Mutations in an antibody Fv designed against a Pseudomonas DnaB-like N-terminal domain

Target, a DNA helicase DnaB-like N-terminal domain-containing protein from Pseudomonas (possibly one domain of it): MSLLDLVPPHSIEVEQGVIGGLLLDNSAWDLVADMLSAGDFFRRDHRMIYQAIEKLAARGSPIDVVTVFECLDEPDEAGGVG

Starting Fv: VH: QVQLVQSGAEVKKPGSSVKVSCKASGGTLRVNVVSWVRQAPGQGLEWMGWILVLVDDTNYAQKFQGRVIITADESSNTAYMELNSLKSEDTAVYYCAKNMHQRSSSGGSKYVIVLEIWGQGTMVTVSS VL: DIVLTQTPLSLPVSLGDQASISCRSSQSLLDSNGDNNLHWYLQKPGQSPKLLIYKASERFSGVPDRFSGSGSGTDFTLKISRVEAEDLGVYFCSQSLTPLYLTFGAGTKLELK

Structure prediction before any mutation:
Amino acid sequence: MSLLDLVPPHSIEVEQGVIGGLLLDNSAWDLVADMLSAGDFFRRDHRMIYQAIEKLAARGSPIDVVTVFECLDEPDEAGGVG
Amino acid sequence: QVQLVQSGAEVKKPGSSVKVSCKASGGTLRVNVVSWVRQAPGQGLEWMGWILVLVDDTNYAQKFQGRVIITADESSNTAYMELNSLKSEDTAVYYCAKNMHQRSSSGGSKYVIVLEIWGQGTMVTVSS
Amino acid sequence: DIVLTQTPLSLPVSLGDQASISCRSSQSLLDSNGDNNLHWYLQKPGQSPKLLIYKASERFSGVPDRFSGSGSGTDFTLKISRVEAEDLGVYFCSQSLTPLYLTFGAGTKLELK
Repeated sequence: MSLLDLVPPHSIEVEQGVIGGLLLDNSAWDLVADMLSAGDFFRRDHRMIYQAIEKLAARGSPIDVVTVFECLDEPDEAGGVG
Repeated sequence: QVQLVQSGAEVKKPGSSVKVSCKASGGTLRVNVVSWVRQAPGQGLEWMGWILVLVDDTNYAQKFQGRVIITADESSNTAYMELNSLKSEDTAVYYCAKNMHQRSSSGGSKYVIVLEIWGQGTMVTVSS
Repeated sequence: DIVLTQTPLSLPVSLGDQASISCRSSQSLLDSNGDNNLHWYLQKPGQSPKLLIYKASERFSGVPDRFSGSGSGTDFTLKISRVEAEDLGVYFCSQSLTPLYLTFGAGTKLELK
């Protein structure tokens, strides 16, 4: 399956798979980041998770389930998702 | 500190389905990968699949693709495994297990699935 | 598919013996981060499996130091320096080189002579 088949997500299941893949192995982040923005996700929670991934990547931080969850919980203008 | 408690033993007829539950206490499943592993009597361990609970992402072993459904309910902190079209060969103890959280020590981020904590097992017997 | 071959399948011992169990992988389990994705579990009679060693050599919390793991790539060894009664059971190696699927070896039964 080519990366073009994943982007943009066209179902909730594809959104889950894209985010799940990034949480478990983000070696392809640079390619995904060129193709997707948070606004391409239908569900609000998926958008917030994707934004957390973007933030961690920008910091040069590891991206995994725990770091994303902690990032969602950080104090920000709107507070964390939790 | 997380503990996993599974639903009780079941006796099923061929062709039916079973749904085994795995309730966590002492911590949330939300940030976890939960695997299901089975063991036929006198046999080894066979991985069936997992769920990444945060986003409900699932992955199944090819042998079970199309027959297994793994789900989770965050509100009850419970994972489920449903196996359809049961055959006598599906007689086994079914385990849930949660992953160990660990980070790579190098610059790349890769999640290593290590089954840290196991449920007590659920015996499913499929007989005519 | 990554196949794990354990030898021996049965290992009779006396208490106090040293025991050594081998796990051979059909593919290298060394990932790009330098980690060997080979793990060891013990299933004592009548119990669920329990984690002993992860990433080939890392002892899980609470596991006695008489257990040690070694190896890299395709060849891995679990050693028990002095077998105790609570060590009896079936030892499984497992691989998780990718998060997409896990496999187990067939198991090695450590039992009294």

The site was a largely hydrophobic surface formed by the target's helix from Gln16 to Leu24, its helical residues Ile49, Val65, Val66 and Phe69, and the adjoining loops. Residues are numbered sequentially along each chain, not by an antibody scheme. All structures and binding effects here were computed, and however plausible, none was measured.

In the starting model, heavy-chain CDR-H2 (Trp50, Leu52, Leu54, Val55 and Asp57) covered the Gln16 to Leu24 helix and reached Ile49 and Val65. CDR-H1 placed Arg30 and Val31 against the target's Phe69, while CDR-H3 contacted Leu24, Ile63, Val66 and Glu70. Light-chain Pro99 also lay against the target's Leu24. Each candidate was made from the working design, the best so far, and compared with it.

The first candidate combined heavy-chain L54M, V55D and K110R, and was a large predicted regression from the starting design. Leu54 had rested on the target's Ile49 and Val65, Val55 had touched Ile19 and hydrogen-bonded through its backbone to Gln16, and Lys110 had only grazed Leu24. The mutant could not be placed reliably on the target. A carboxylate beside hydrophobic Ile19 was a likely cost, although the mutations could not be judged separately.

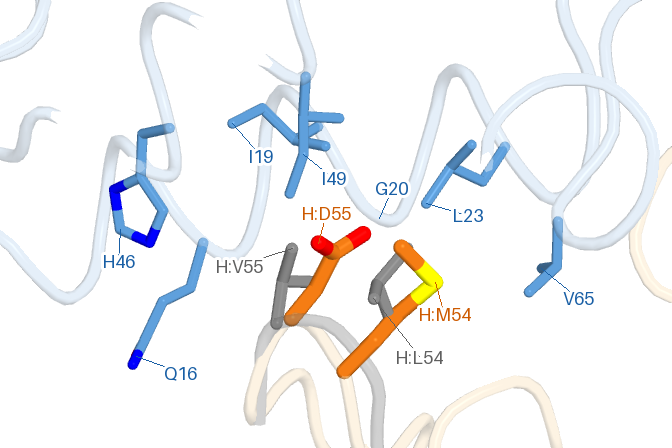
Heavy-chain L54M and V55D laid onto the earlier pose near the target's Gln16, Ile19, Ile49 and Val65, with old side chains gray, new ones orange and target residues blue. Throughout, dashed lines are the polar contacts of just the one model drawn; only those that persist from model to model count as bonds in the text.

Following heavy-chain V55L, the binder was predicted to bind much more weakly. No dependable pose remained to show what became of the valine's contacts with the target's Gln16 and Ile19. Leucine is also hydrophobic, but is longer and branches farther from the backbone, so shape probably mattered here as well as chemistry.

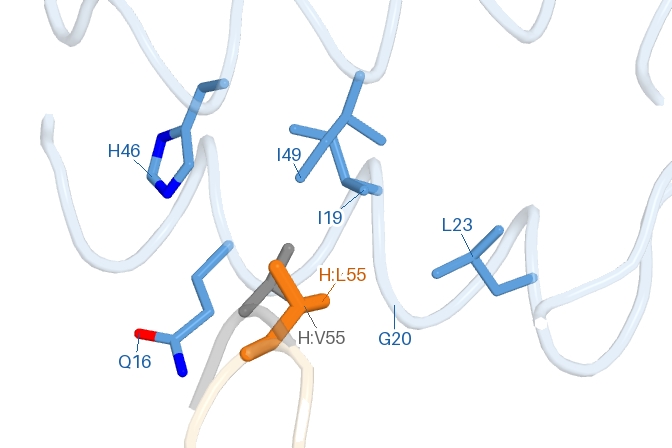
Heavy-chain V55L beside the target's Gln16, Ile19 and Leu23.

Heavy-chain V33K was a large loss for predicted binding. Val33, in CDR-H1, had made only a glancing contact with the target's Leu24, and the lysine variant gave no trustworthy complex. A long, charged side chain may have been hard to accommodate where several binder residues already gathered around that leucine.

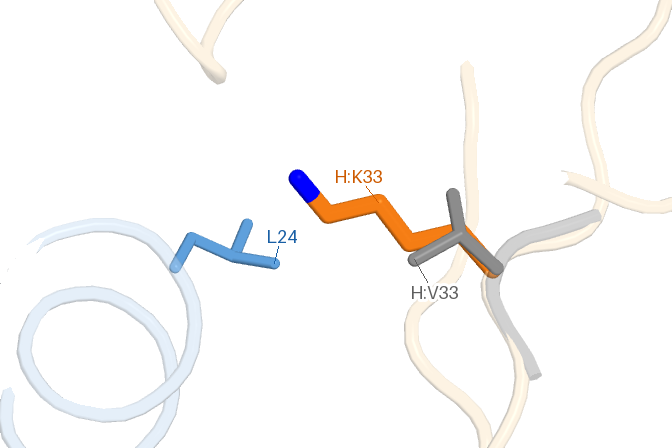
Heavy-chain V33K laid onto the earlier pose, with the target's Leu24.

Heavy-chain L54W, H101Y and K110P together marked a steep predicted step back from the working design. They replaced the leucine on the target's Ile49 and Val65, the histidine on Val66 and the lysine near Leu24, and the resulting pose was uncertain. Larger rings could have crowded the interface, and proline could have distorted CDR-H3, but neither explanation was tested alone.

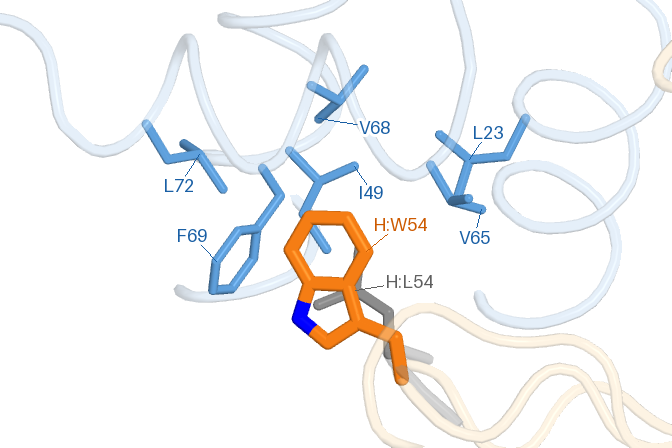
Heavy-chain L54W among the target's Leu23, Ile49, Val65 and Phe69.

With heavy-chain L52E, modelled binding became far weaker. Leu52 had sat in the middle of the site, against the target's Gly20, Leu23, Leu24 and Val65, whereas the glutamate variant had no convincing placement. Those residues offer no positive charge, so a carboxylate there would presumably give up its water with little in return.

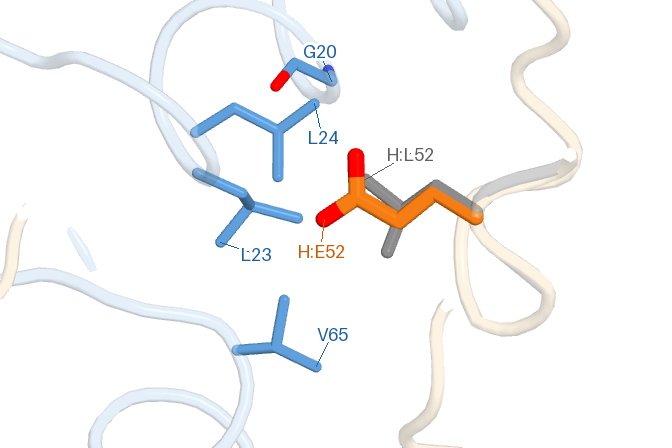
Heavy-chain L52E laid onto the earlier pose, facing the target's Gly20, Leu23, Leu24 and Val65.

Heavy-chain Y111F was a loss for predicted binding. Tyr111 had lain against the target's Leu24 and formed a backbone-to-backbone hydrogen bond with it. Phenylalanine could in principle do both, yet its complex was not modelled with confidence. The contacts did not explain the result.

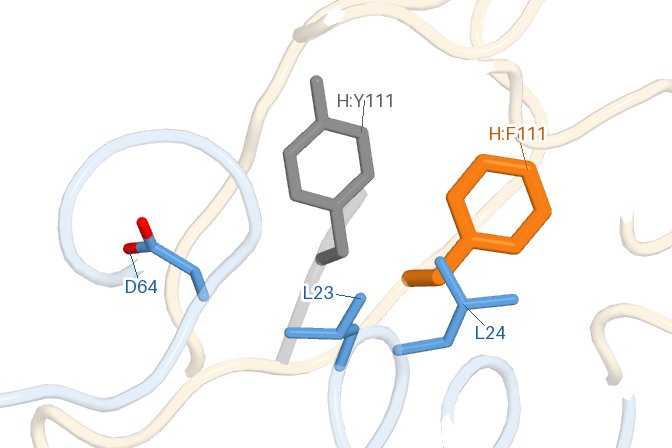
Heavy-chain Y111F near the target's Leu23, Leu24 and Asp64.

The next candidate, heavy-chain W50L, V55T and S109N, was a major computed regression. Trp50 had covered the target's Leu24, Val55 had met Ile19 and Gln16, and Ser109 had hydrogen-bonded to the backbone of Ile63. No reliable pose emerged. Less hydrophobic cover, a hydroxyl near Ile19 or a longer hydrogen-bonding side chain could each have contributed.

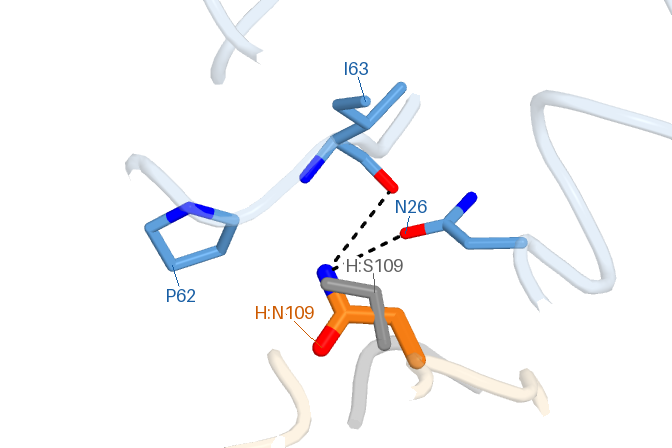
Heavy-chain S109N beside the target's Asn26, Pro62 and Ile63.

Following heavy-chain R103Y, the binder was expected to bind about as strongly as before. The arginine's salt bridge with the target's Glu70 gave way to a tyrosine that leaned on Asp64 and hydrogen-bonded to the backbone of Leu23. Heavy-chain Ser109 meanwhile lost its bond to Ile63. Gains and losses apparently balanced, which suggested that the salt bridge was replaceable. The working design kept Arg103.

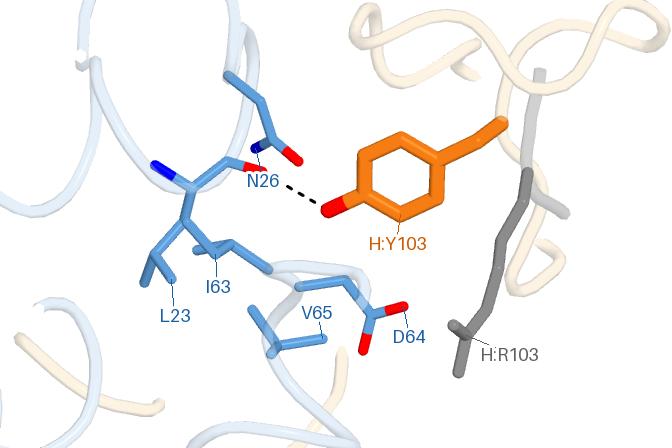
Heavy-chain R103Y with the target's Leu23 and Asp64, the old binder laid onto the new pose.

Heavy-chain S109Y was roughly neutral for predicted binding. Serine had bonded to the backbone of the target's Ile63, while tyrosine rested against Asn26 and paired with it backbone to backbone. This looked like an even trade of one target loop for another, and the mutation was not kept.

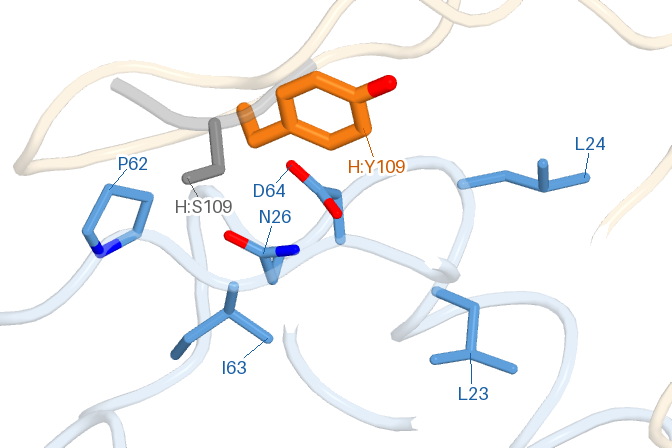
Heavy-chain S109Y near the target's Asn26 and Ile63.

Heavy-chain V55S fell far below the working design in the predictions. The model no longer settled on a pose. Serine retains the backbone that had bonded to the target's Gln16, but lacks the methyl groups that had met Ile19. Taken with V55L, this suggested that the position needed both hydrophobic character and a close fit.

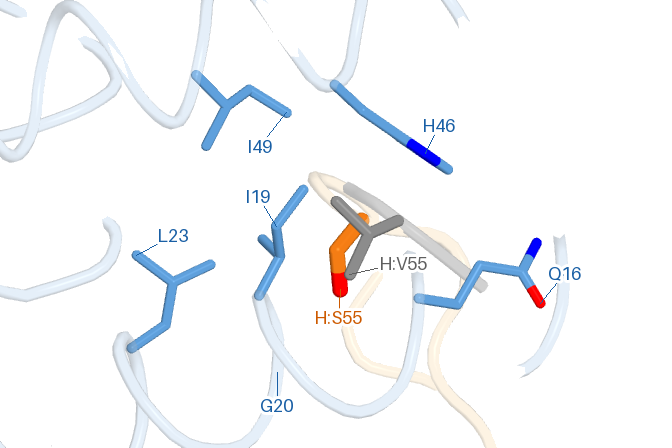
Heavy-chain V55S beside the target's Gln16, Ile19 and Leu23.

After heavy-chain V31R, the binder was predicted to hold the target more weakly. Val31 had nestled against the target's Val65 and Phe69, and the arginine variant's placement was doubtful. A long, charged side chain was probably a poor match for this nonpolar patch.

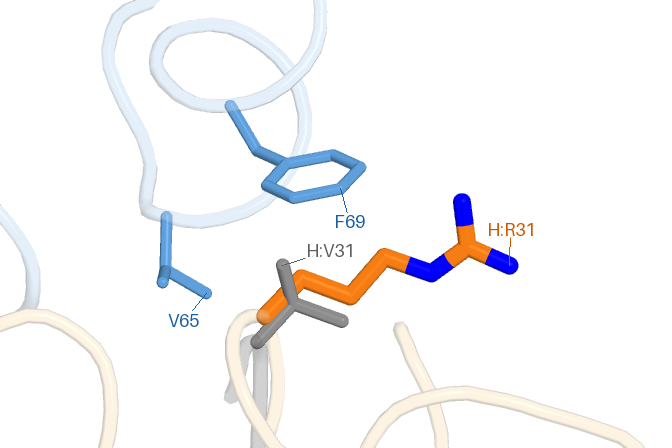
Heavy-chain V31R with the target's Val65 and Phe69.

Heavy-chain D57N was a gain for predicted binding. Asparagine lay against the target's Gln16 and Gly20 just as aspartate had, so no new contact accounted for it. The two are nearly the same size, and the likely benefit was the removal of a negative charge pressed against an uncharged stretch of helix. This candidate became the working design.

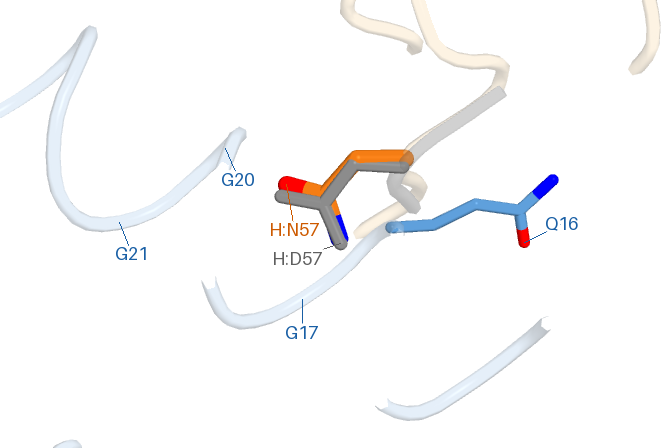
Heavy-chain D57N over the target's Gln16, Gly17, Gly20 and Gly21.

Heavy-chain V55F was a predicted regression from the new working design. In place of valine's contacts with the target's Gln16 and Ile19, the ring reached Leu23, Ile49, Val65, Val68, Phe69 and Leu72, and the binder shifted. Heavy-chain Leu54 gained Phe69 and Asn57 formed hydrogen bonds to Gln16, but heavy-chain Val31 left Phe69, and both Leu52 and Asn57 came away from Gly20. The ring seemed to find room only by disturbing the fit of its neighbours.

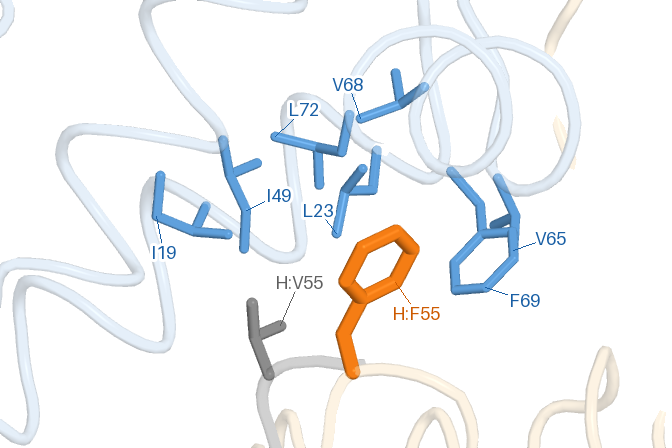
Heavy-chain V55F among the target's Leu23, Ile49, Val65, Val68, Phe69 and Leu72.

Following heavy-chain V55L, Q102D and Y111F, expected binding was much weaker. Val55 had contacted the target's Gln16 and Ile19, Tyr111 had held Leu24, and Gln102 had had no consistent partner. The complex could not be modelled reliably. V55L and Y111F had each been unfavorable alone, so this said little about Q102D.

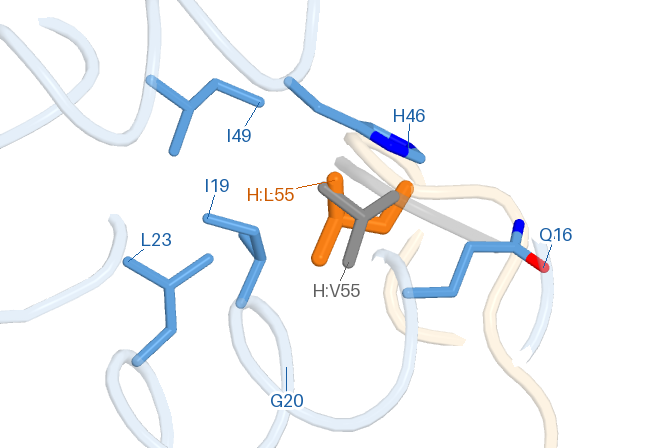
Heavy-chain V55L near the target's Gln16, Ile19 and Gly20.

Heavy-chain G108F was a gain for modelled binding. The glycine, in CDR-H3, had made no lasting contact, whereas phenylalanine settled against the target's Asn26, Ser27, Trp29 and Ile63. Neighbouring heavy-chain Gly107 gained a backbone-to-backbone hydrogen bond with Ile63, although heavy-chain Leu52 lost touch with Val65. The ring probably helped by covering unused, partly hydrophobic surface and steadying a flexible loop. The working design now carried D57N and G108F.

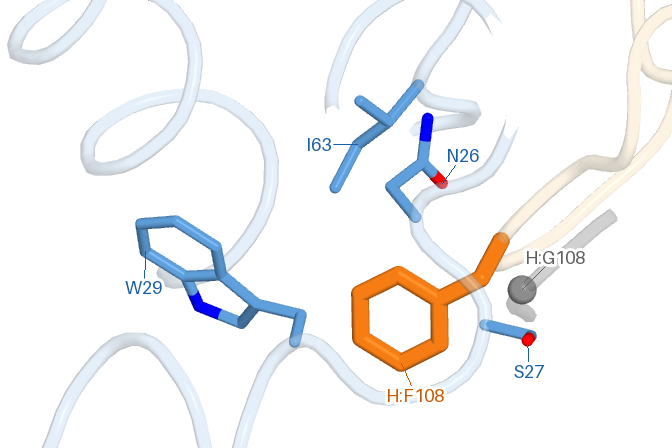
Heavy-chain G108F against the target's Asn26, Ser27, Trp29 and Ile63.

Heavy-chain L52S, G107W and S109Y amounted to a large predicted regression. In the working design, Leu52 had covered the target's Gly20, Leu23 and Leu24, Gly107 had paired with Ile63, and Ser109 had hydrogen-bonded to both Asn26 and Ile63. The mutant had no credible pose. S109Y had been tolerated earlier, though without Phe108 beside it. Either the loss of the central leucine or crowding in CDR-H3 could have been responsible.

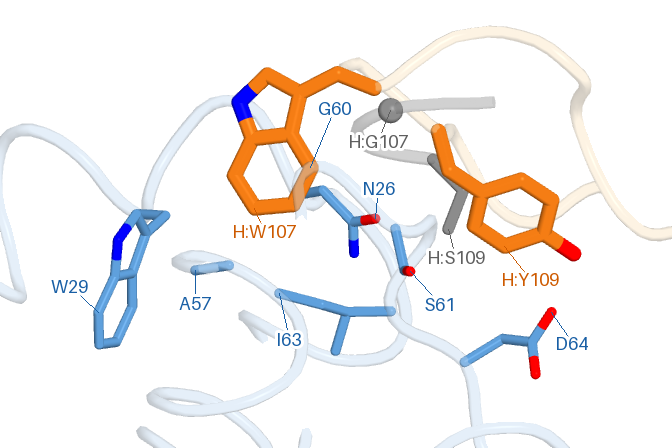
Heavy-chain S109Y and G107W near the target's Asn26, Trp29, Ile63 and Asp64.

With heavy-chain N57F, the binder was computed to bind about as well as before. Asparagine had touched the target's Gln16 and Gly20, while phenylalanine lay along Gly17, Gly20 and Leu24. Glycines leave a helix surface flat and open, which may explain why a ring fitted. That two such different neutral residues performed alike supported the idea that aspartate's charge had been the drawback. Asn57 stayed.

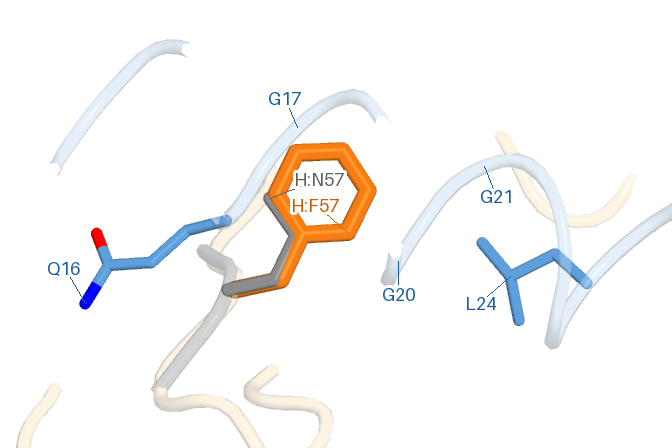
Heavy-chain N57F along the target's Gly17, Gly20 and Leu24.

Heavy-chain V31L, S104A and Y111V together were a gain for predicted binding, and all were carried forward. Leu31 reached the target's Val65 as well as Phe69, where valine had by then touched only Phe69. Ala104 gave up serine's side-chain hydrogen bond to Asp64, kept the backbone one, and fitted against Pro62 and Asp64. Val111 preserved both the packing and the backbone pairing with Leu24, so an aromatic ring was not required there, and the earlier Y111F result remained unexplained. Elsewhere, heavy-chain Val55 gained Leu23 and Ser109 added a bond to Asn26, while Leu54 left Ile49 and Arg103 lost its salt bridge with Glu70. Closer nonpolar packing may have outweighed these losses, but no single mutation could be credited.

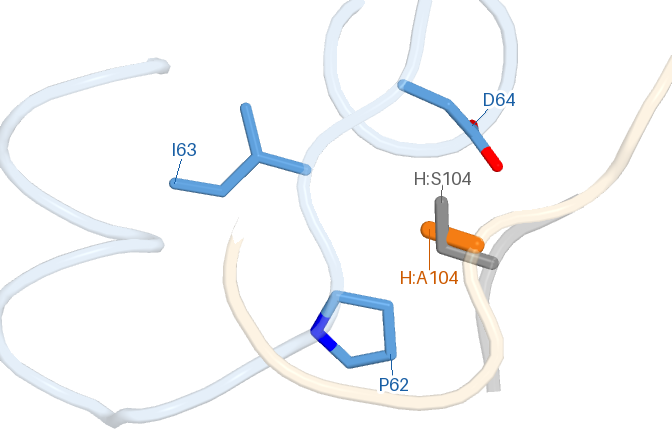
Heavy-chain S104A beside the target's Pro62, Ile63 and Asp64.

That candidate was the best overall, carrying heavy-chain V31L, D57N, S104A, G108F and Y111V with an unchanged light chain. Its interface was modelled with confidence, and it was predicted to bind far better than the starting design.

Final Fv: VH: QVQLVQSGAEVKKPGSSVKVSCKASGGTLRLNVVSWVRQAPGQGLEWMGWILVLVDNTNYAQKFQGRVIITADESSNTAYMELNSLKSEDTAVYYCAKNMHQRASSGFSKVVIVLEIWGQGTMVTVSS VL: DIVLTQTPLSLPVSLGDQASISCRSSQSLLDSNGDNNLHWYLQKPGQSPKLLIYKASERFSGVPDRFSGSGSGTDFTLKISRVEAEDLGVYFCSQSLTPLYLTFGAGTKLELK

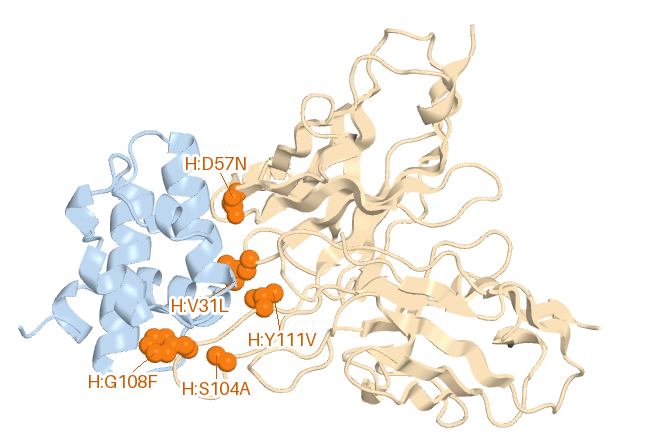
The whole final complex, with the target pale blue, the binder pale orange and the side chains that differ from the start as orange spheres.

The predictions favored a closely fitted hydrophobic core over the target's Ile19, Gly20, Leu23 and Leu24, supplied by heavy-chain Trp50, Leu52, Val55 and Val111. Position 55 was especially selective, with valine preferred to leucine, phenylalanine and serine. Heavy-chain position 57 suited a neutral residue, amide or aromatic, over the glycines of that helix, and position 31 suited an aliphatic side chain against Val65 and Phe69. In CDR-H3, the models favored an aromatic ring at 108 for the patch around the target's Trp29 and Ile63. Small residues at 104, 107 and 109 accompanied it, their backbones hydrogen-bonding to Asp64, Ile63 and Asn26, while the backbone at 111 paired with Leu24.

The predictions argued against charged side chains at heavy-chain positions 31, 33 and 52, against aspartate at 57, and against bulk at 55 that displaced the rest of the interface. The salt bridge to the target's Glu70 appeared dispensable. Overall, they favored keeping the nonpolar core and its backbone hydrogen bonds intact while extending CDR-H3 contacts onto the neighbouring surface.